The target, a winged helix DNA-binding protein from Nocardia: MHTNLTESQAAVLAVLEPGGILSIDQLARDAQLTTLRTRSAISALRSRGLVAAGAGTRSSRYQITPRGRGAAHTRARVAR

The starting binder, an antibody Fv: VH: QVQLVESGGGVVQPGGSLRLSCAASGFTLSSYFMHWVRQVPGKGLEWVAIISDTTGIGYYADSVQGRFTISRDNSKKTLFLRMNSLRAEDTAVYYCAKGPGGGRYFDYWGQGTLVTVSS VL: DIQMTQSPSTLSASVGDRVTITCRASQGVYDYLAWYQQKPGKAPKLLIYKASSLQSGVPSRFSGSGSGTEFTLTITSLQPEDFATYYCQQAFQLSTFGQGTKVEIK

Predicted structure:
Amino acid sequence: MHTNLTESQAAVLAVLEPGGILSIDQLARDAQLTTLRTRSAISALRSRGLVAAGAGTRSSRYQITPRGRGAAHTRARVAR
Amino acid sequence: QVQLVESGGGVVQPGGSLRLSCAASGFTLSSYFMHWVRQVPGKGLEWVAIISDTTGIGYYADSVQGRFTISRDNSKKTLFLRMNSLRAEDTAVYYCAKGPGGGRYFDYWGQGTLVTVSS
Amino acid sequence: DIQMTQSPSTLSASVGDRVTITCRASQGVYDYLAWYQQKPGKAPKLLIYKASSLQSGVPSRFSGSGSGTEFTLTITSLQPEDFATYYCQQAFQLSTFGQGTKVEIK
């Protein structure tokens, strides 16, 4: 279940993999998605524990979790 | 044999610009997260920037955000750091560094290049 | 930013001593922590990654432990070549180094 990501979800996760804390607008721009699709991807990634809201900030910024990095690394390692 | 060689350091006035280069060999540059780390002589290490292997997007320490740009040219096997609006506190030895695959630990470092920002 | 605080800042020790250096993160970084050794005029050398994994080619007298916010580097029998400055680095939220711990001969 956790390894089956949509293209939008994988793109958002890849943008977050370095460990940045990013807003929906930054994520949409960097992942080349609409803000609607970005919000949908973030919602799905959060429900799976792959992404979390940024600590001590407004709820509109997001960061990858250790489980999320595992999912991102698995896709990148396979592609290599 | 992994090797990283920095160049482009020198003396520059405050407000000036400089571009550092890191020649990479022994690995595929675009397959690894690449970093810049700096060190004021006699002081501690400060992480500066990362470029993602997957997206090619750069992320920065707060101290340089908006002034520095990390980039790479995969055909020239070269990592870059463009530094604008330089300040005295940017004076440091600048290292490029590589981690093993998606990792953010630095198992290979260059020798460093000195940037001096002085009137 | 996640702040990394090392202690002590300077440590005097003799060959053969057991040396312990600590690193505290201002927020949890899980096991995304590395330790580096640096000698004057040289680039840093990776010793420990993922809090406790020994880098290839690093002597087994070096060990790392901890998770979350508290981490320790231990040298079980200090050798002459171990007099150096040591840095911790968190790699969870981008990256941040500690201020360093200088290990000097007593």

The site centered on the target's Pro18, Gly19 and Gly20 loop. The heavy chain met Pro18 and the helical target residues Ala14, Val15, Glu17 and Asp30, while the light chain covered the loop and target Gln63, Pro66 and Arg69. Binder residues are labelled heavy or light and numbered sequentially along each chain. All structures and binding effects here came from computation, and none was measured.

## Heavy S31D + light L94F

Applied to the starting binder, heavy S31D + light L94F yielded a tighter predicted binder and was carried forward. Light Phe94, in CDR-L3, covered target Pro18, Gly19 and Gly20 as leucine had, and a flat ring plausibly suited this stretch of exposed backbone. Heavy Ser31 had grazed target Arg80, whereas aspartate held no steady contact here. Heavy Gly101 gained a backbone hydrogen bond to target His73, and heavy Tyr59 lost its bond to target Val15. Neither mutation could be credited alone.

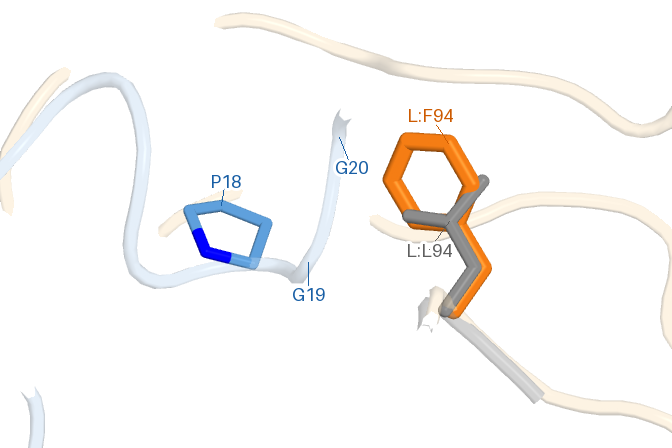
Light L94F beside target Pro18, Gly19 and Gly20, with the old side chain gray, the new one orange and target residues blue. These views use one predicted model apiece and draw its polar contacts as dashes; the text follows the consensus of the predictions, so the two can differ.

## Heavy I50Q + Y105F

Placed in the best design so far, heavy I50Q + Y105F shifted predicted binding very unfavorably. Heavy Ile50 had rested on target Pro18, while heavy Tyr105 had no steady contact. The mutant could not be placed reliably, but a polar amide may have been a poor partner for the nonpolar proline ring.

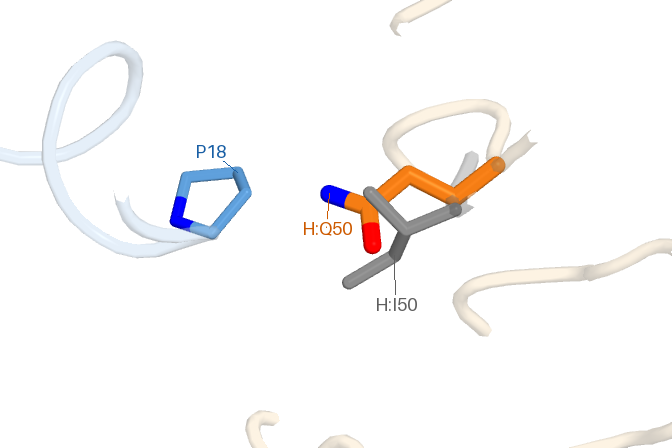
Heavy I50Q beside target Pro18.

## Heavy D53Q + light Y30V

Bearing heavy D53Q + light Y30V, the binder was predicted to bind far less strongly. Glutamine removed a negative charge near target Glu17, which in principle relieved repulsion, but valine removed the ring that had lain on target Pro66. No dependable structure emerged to show which mattered.

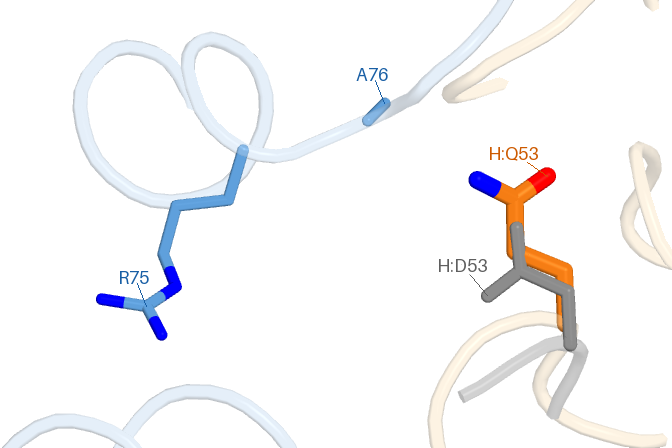
Heavy D53Q with target Arg75 and Ala76.

## Heavy Y59F + light Y30N

As a result of heavy Y59F + light Y30N, much predicted affinity was lost. Heavy Tyr59 had touched target Pro18 and hydrogen-bonded to target Asp30, and phenylalanine lacked the hydroxyl for that bond. Asparagine offered target Pro66 no ring. Either loss could have contributed, though the mutant's position was uncertain.

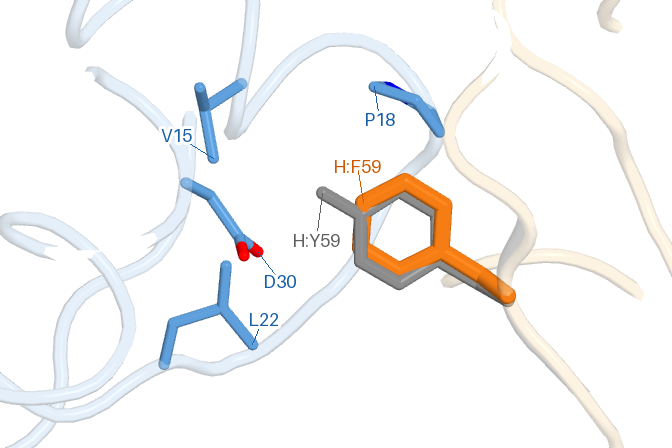
Heavy Y59F, overlaid on the earlier design's pose, with target Val15, Pro18, Leu22 and Asp30.

## Heavy S52L + light Y49K

Under heavy S52L + light Y49K, the modelled interface became neither clearly stronger nor weaker, and the pair was not kept. Heavy Leu52 pressed against target Pro18, which serine had only brushed, while lysine gave up the contact of light framework Tyr49 with target Arg80. Elsewhere, heavy Arg104 gained a salt bridge to target Glu17, and packing on target Ala14 disappeared. Gains and losses may have cancelled.

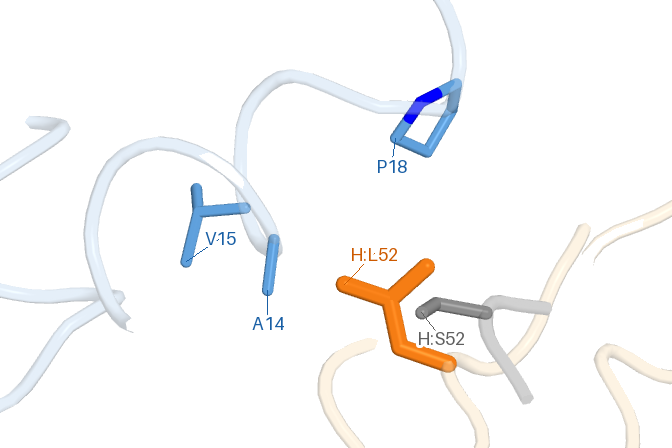
Heavy S52L with target Ala14, Val15 and Pro18.

## Heavy T55R + G102A

Heavy T55R + G102A yielded a looser predicted binder. Heavy Thr55, in CDR-H2, had sat against target Ala14 and Val15, whereas arginine merely skimmed these and nearby residues. Heavy Ala102 gained packing on target His73, but the neighboring backbone bond from heavy Gly101 was lost. Compact side chains seemed the better fit at one or both positions.

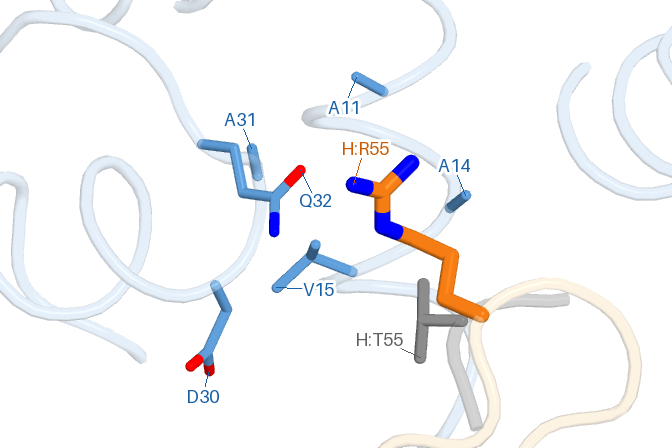
Heavy T55R among target Ala11, Ala14, Val15, Asp30, Ala31 and Gln32.

## Heavy S52T + heavy Y105E + light F94V

Heavy S52T + heavy Y105E + light F94V shifted computed binding sharply for the worse, leaving no credible pose. Of the replaced residues, only light Phe94 had made substantial contact, and valine may have been too short to cover the target loop. The new charge at heavy 105 might also have disturbed CDR-H3.

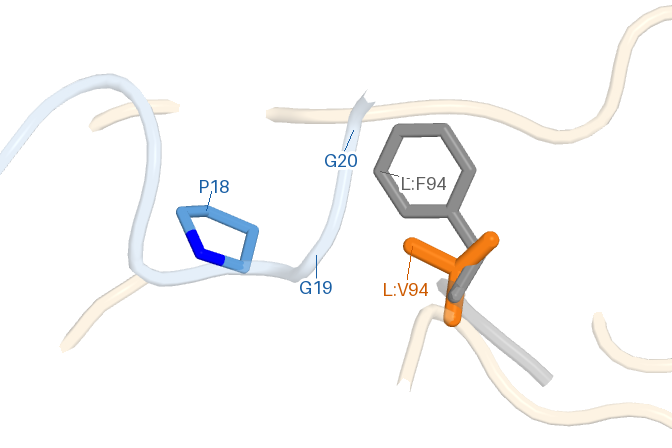
Light F94V beside target Pro18, Gly19 and Gly20.

## Heavy Y59L + light Q55K

With heavy Y59L + light Q55K, the binder was expected to bind much less strongly. Light Gln55 had scarcely reached target Arg80, so the likelier cause was the loss of heavy Tyr59, which had linked target Pro18 and Asp30. The predicted complex was too uncertain to confirm this.

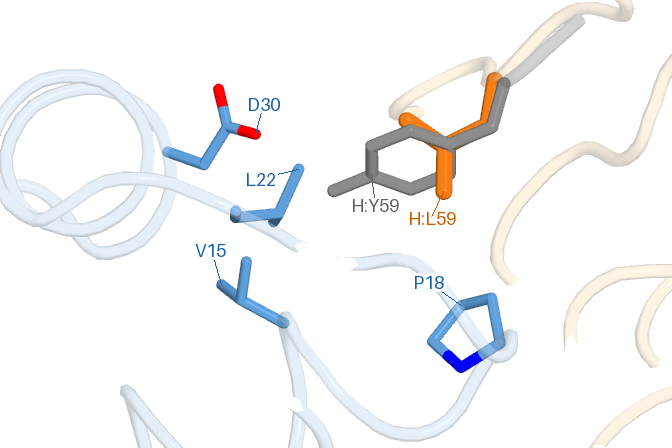
Heavy Y59L, overlaid on the earlier design's pose, with target Val15, Pro18, Leu22 and Asp30.

## Heavy S52R + heavy Y105F + light Y30S

Heavy S52R + heavy Y105F + light Y30S cost a great deal of predicted affinity. Arginine may have crowded target Pro18, and serine removed the light chain ring that had met target Pro66. Without a trustworthy structure, an indirect effect from heavy 105 also remained possible.

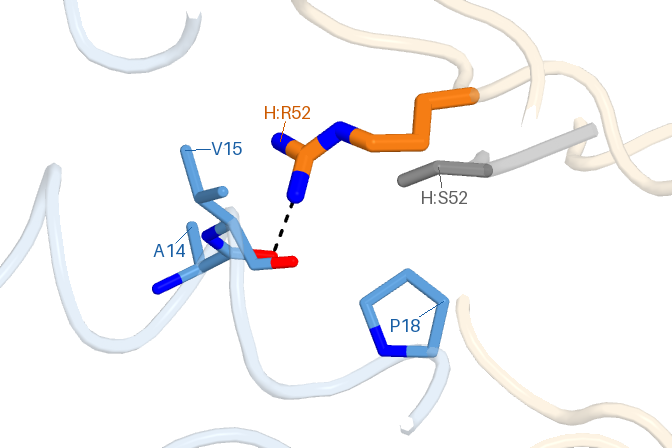
Heavy S52R with target Ala14, Val15 and Pro18.

## Heavy Y59E + light Y30F

Under heavy Y59E + light Y30F, the modelled interface became far weaker and its geometry unclear. Light Phe30 retained a ring for target Pro66. The more drastic change was heavy Glu59, which replaced a hydrogen-bond partner of target Asp30 with a like charge and plausibly repelled it.

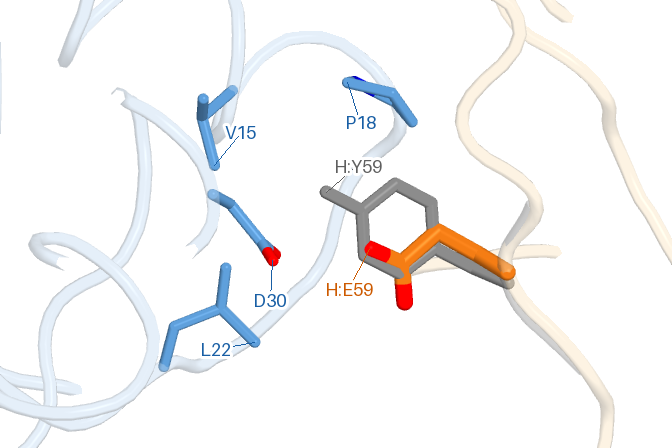
Heavy Y59E, overlaid on the earlier design's pose, with target Val15, Pro18, Leu22 and Asp30.

## Heavy S52D + light F92M

Heavy S52D + light F92M yielded a much looser predicted binder with no reliable placement. Light Phe92 had leaned on target Gln63 and bonded through its backbone to target Arg69. Flexible methionine may have supported that arrangement poorly, or heavy Asp52 may have paid a price for burying charge near target Pro18.

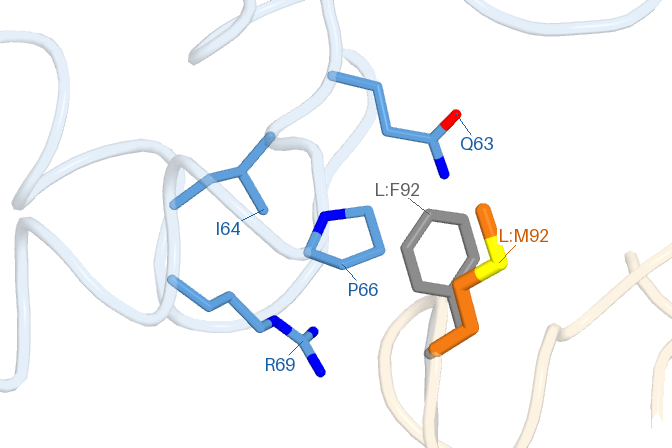
Light F92M, overlaid on the earlier design's pose, with target Gln63, Ile64, Pro66 and Arg69.

## Heavy G101E + R104W

Placed in CDR-H3, heavy G101E + R104W shifted predicted binding favorably and became the best design so far. Heavy Glu101 exchanged glycine's backbone bond to target His73 for packing on target His73 and Arg80, with a salt bridge to the latter. Heavy Arg104 had bonded to the backbone of target Pro18 but held a positive charge near target Arg69. Tryptophan lost that bond and lay against target Glu17 and Arg69 without the repulsion. Heavy Asp53 also gained a salt bridge to target Arg77. Together the mutations appeared to suit this arginine-rich face.

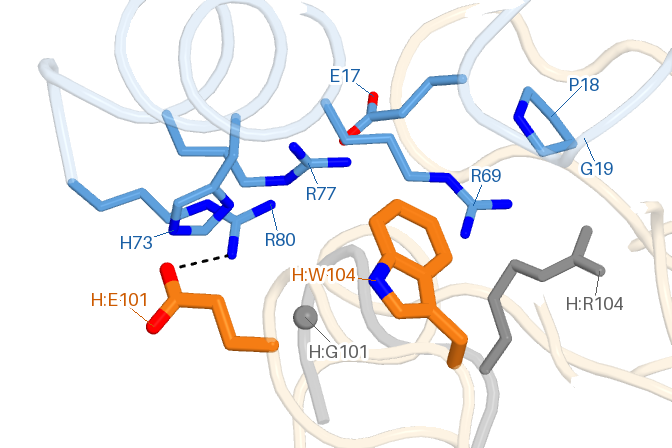
Heavy G101E + R104W with target Glu17, Pro18, Arg69, His73, Arg77 and Arg80.

## Light A91S + Q93A

Bearing light A91S + Q93A, the binder bound with about the same predicted strength, and the pair was not kept. Light Ser91 preserved the backbone bond to target Arg69, while light Ala93 lost glutamine's contact with target Ile21 and only grazed target Gly19. Packing was gained on target Ala14 and Pro18, perhaps offsetting lost contacts with target Arg80, including the salt bridge from heavy Glu101.

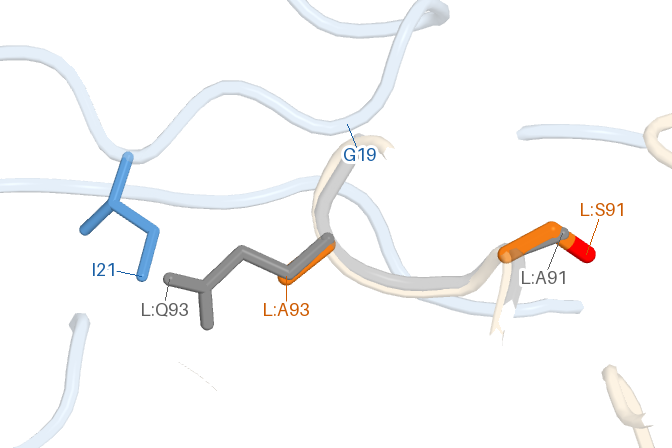
Light A91S + Q93A with target Gly19 and Ile21.

## Heavy E101D + light Y32W

As a result of heavy E101D + light Y32W, predicted affinity was lost. The shorter heavy Asp101 paired with target Arg77 instead of reaching target His73 and Arg80. Light Trp32 kept tyrosine's contact with target Arg69 but left target Pro66. Although charge and aromatic character were conserved, the altered reach and shape apparently fitted less well.

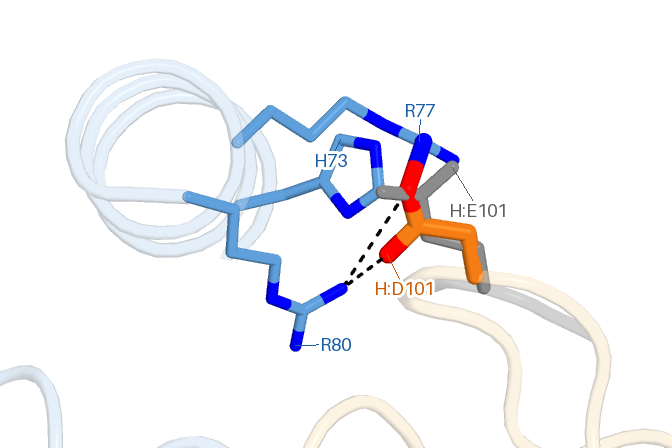
Heavy E101D with target His73, Arg77 and Arg80.

## Heavy D53Y + heavy W104L + light Q93A

Under heavy D53Y + heavy W104L + light Q93A, the modelled interface became stronger, and all three were carried forward. Heavy Asp53 had bridged to target Arg77 but sat near the like charge of target Glu17. Tyrosine instead hydrogen-bonded to target Glu17 and His73 and packed against target Glu17 and Ala76. Heavy Leu104 kept only the contact with target Arg69, and light Ala93 again let go of target Ile21. The new contacts pointed to the tyrosine, although no mutant isolated it.

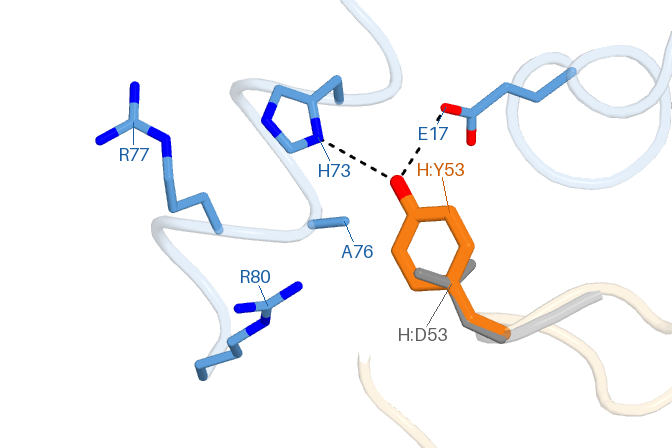
Heavy D53Y with target Glu17, His73, Ala76, Arg77 and Arg80.

## Heavy Y53H + E101W

Applied to this binder, heavy Y53H + E101W yielded looser predicted binding. Heavy His53 kept none of tyrosine's steady contacts. Heavy Trp101 spread over target His73, Ala76, Arg77 and Arg80 but gave up the salt bridge, and light Ala91 lost its bond to target Arg69. Broader packing apparently did not repay the missing polar interactions.

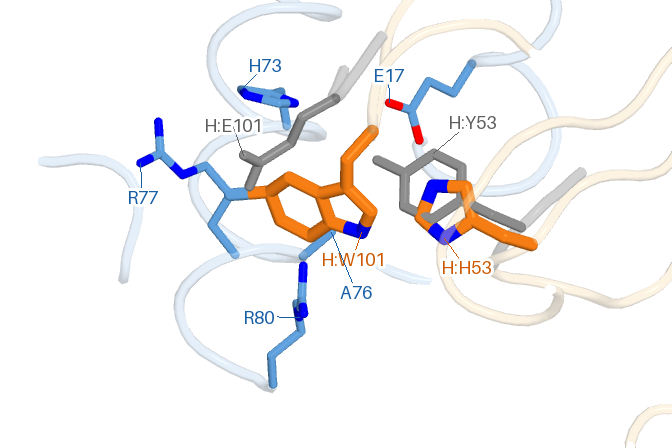
Heavy Y53H + E101W with target Glu17, His73, Ala76, Arg77 and Arg80.

## Heavy I50Y + Y59L

Heavy I50Y + Y59L shifted computed binding very unfavorably. Both original residues had touched target Pro18. Tyrosine may have been too bulky at heavy 50, and heavy Leu59 had no hydroxyl for target Asp30, but the mutant gave no settled structure in which to check either idea.

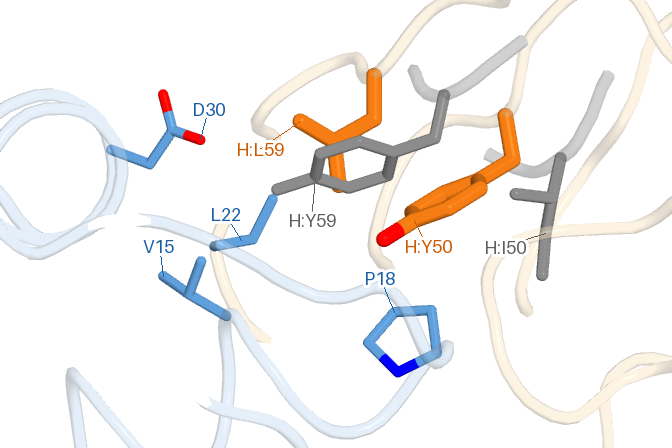
Heavy I50Y + Y59L with target Val15, Pro18, Leu22 and Asp30.

## Light Y30V + F94W

Bearing light Y30V + F94W, the binder was predicted to bind less strongly. Light Trp94 still covered the target loop and added a backbone hydrogen bond to target Gly19, whereas light Val30 no longer reached target Pro66. That gap was the more visible explanation, though a cost from the larger tryptophan could not be excluded.

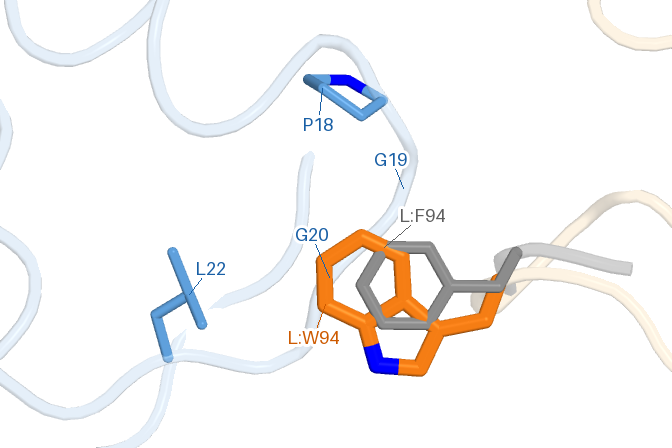
Light F94W with target Pro18, Gly19, Gly20 and Leu22.

## The final design and its lessons

The best design overall carried heavy S31D + D53Y + G101E + R104L and light Q93A + L94F: VH: QVQLVESGGGVVQPGGSLRLSCAASGFTLSDYFMHWVRQVPGKGLEWVAIISYTTGIGYYADSVQGRFTISRDNSKKTLFLRMNSLRAEDTAVYYCAKGPEGGLYFDYWGQGTLVTVSS VL: DIQMTQSPSTLSASVGDRVTITCRASQGVYDYLAWYQQKPGKAPKLLIYKASSLQSGVPSRFSGSGSGTEFTLTITSLQPEDFATYYCQQAFAFSTFGQGTKVEIK

Its predicted binding was far better than that of the starting binder, and its interface was modelled with confidence. In this complex, heavy Asp31 joined heavy Glu101 in forming salt bridges to target Arg80.

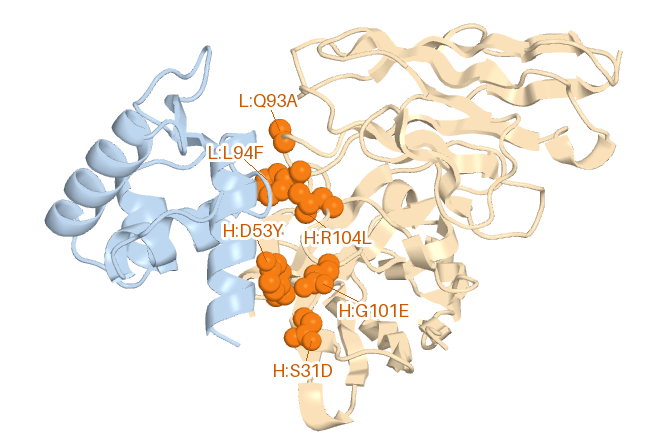
The whole final complex, with the target pale blue, the binder pale orange and side chains that differ from the start as orange spheres.

The predictions favored nonpolar and aromatic cover for the target's prolines: heavy Ile50, heavy Tyr59 and light Phe94 around Pro18, and light Tyr30 and Tyr32 on Pro66. They also favored keeping compact heavy Thr55 against target Ala14 and Val15, and light Phe92 on target Gln63. Near the target's acids they preferred tyrosines able to donate hydrogen bonds, at heavy 53 for Glu17 and heavy 59 for Asp30. Near its arginines they preferred acids at heavy 31 and 101 for Arg80, with glutamate at the latter, and an uncharged, hydrophobic heavy 104 beside Arg69, which also bonded to the backbone of light 91 and 92.

The predictions disfavored every mutant that replaced heavy Ile50, heavy Tyr59 or light Tyr30, as well as those placing a charge at heavy 52 or 55. Because mutations always came in groups, each of these preferences remained an inference about what the position needed.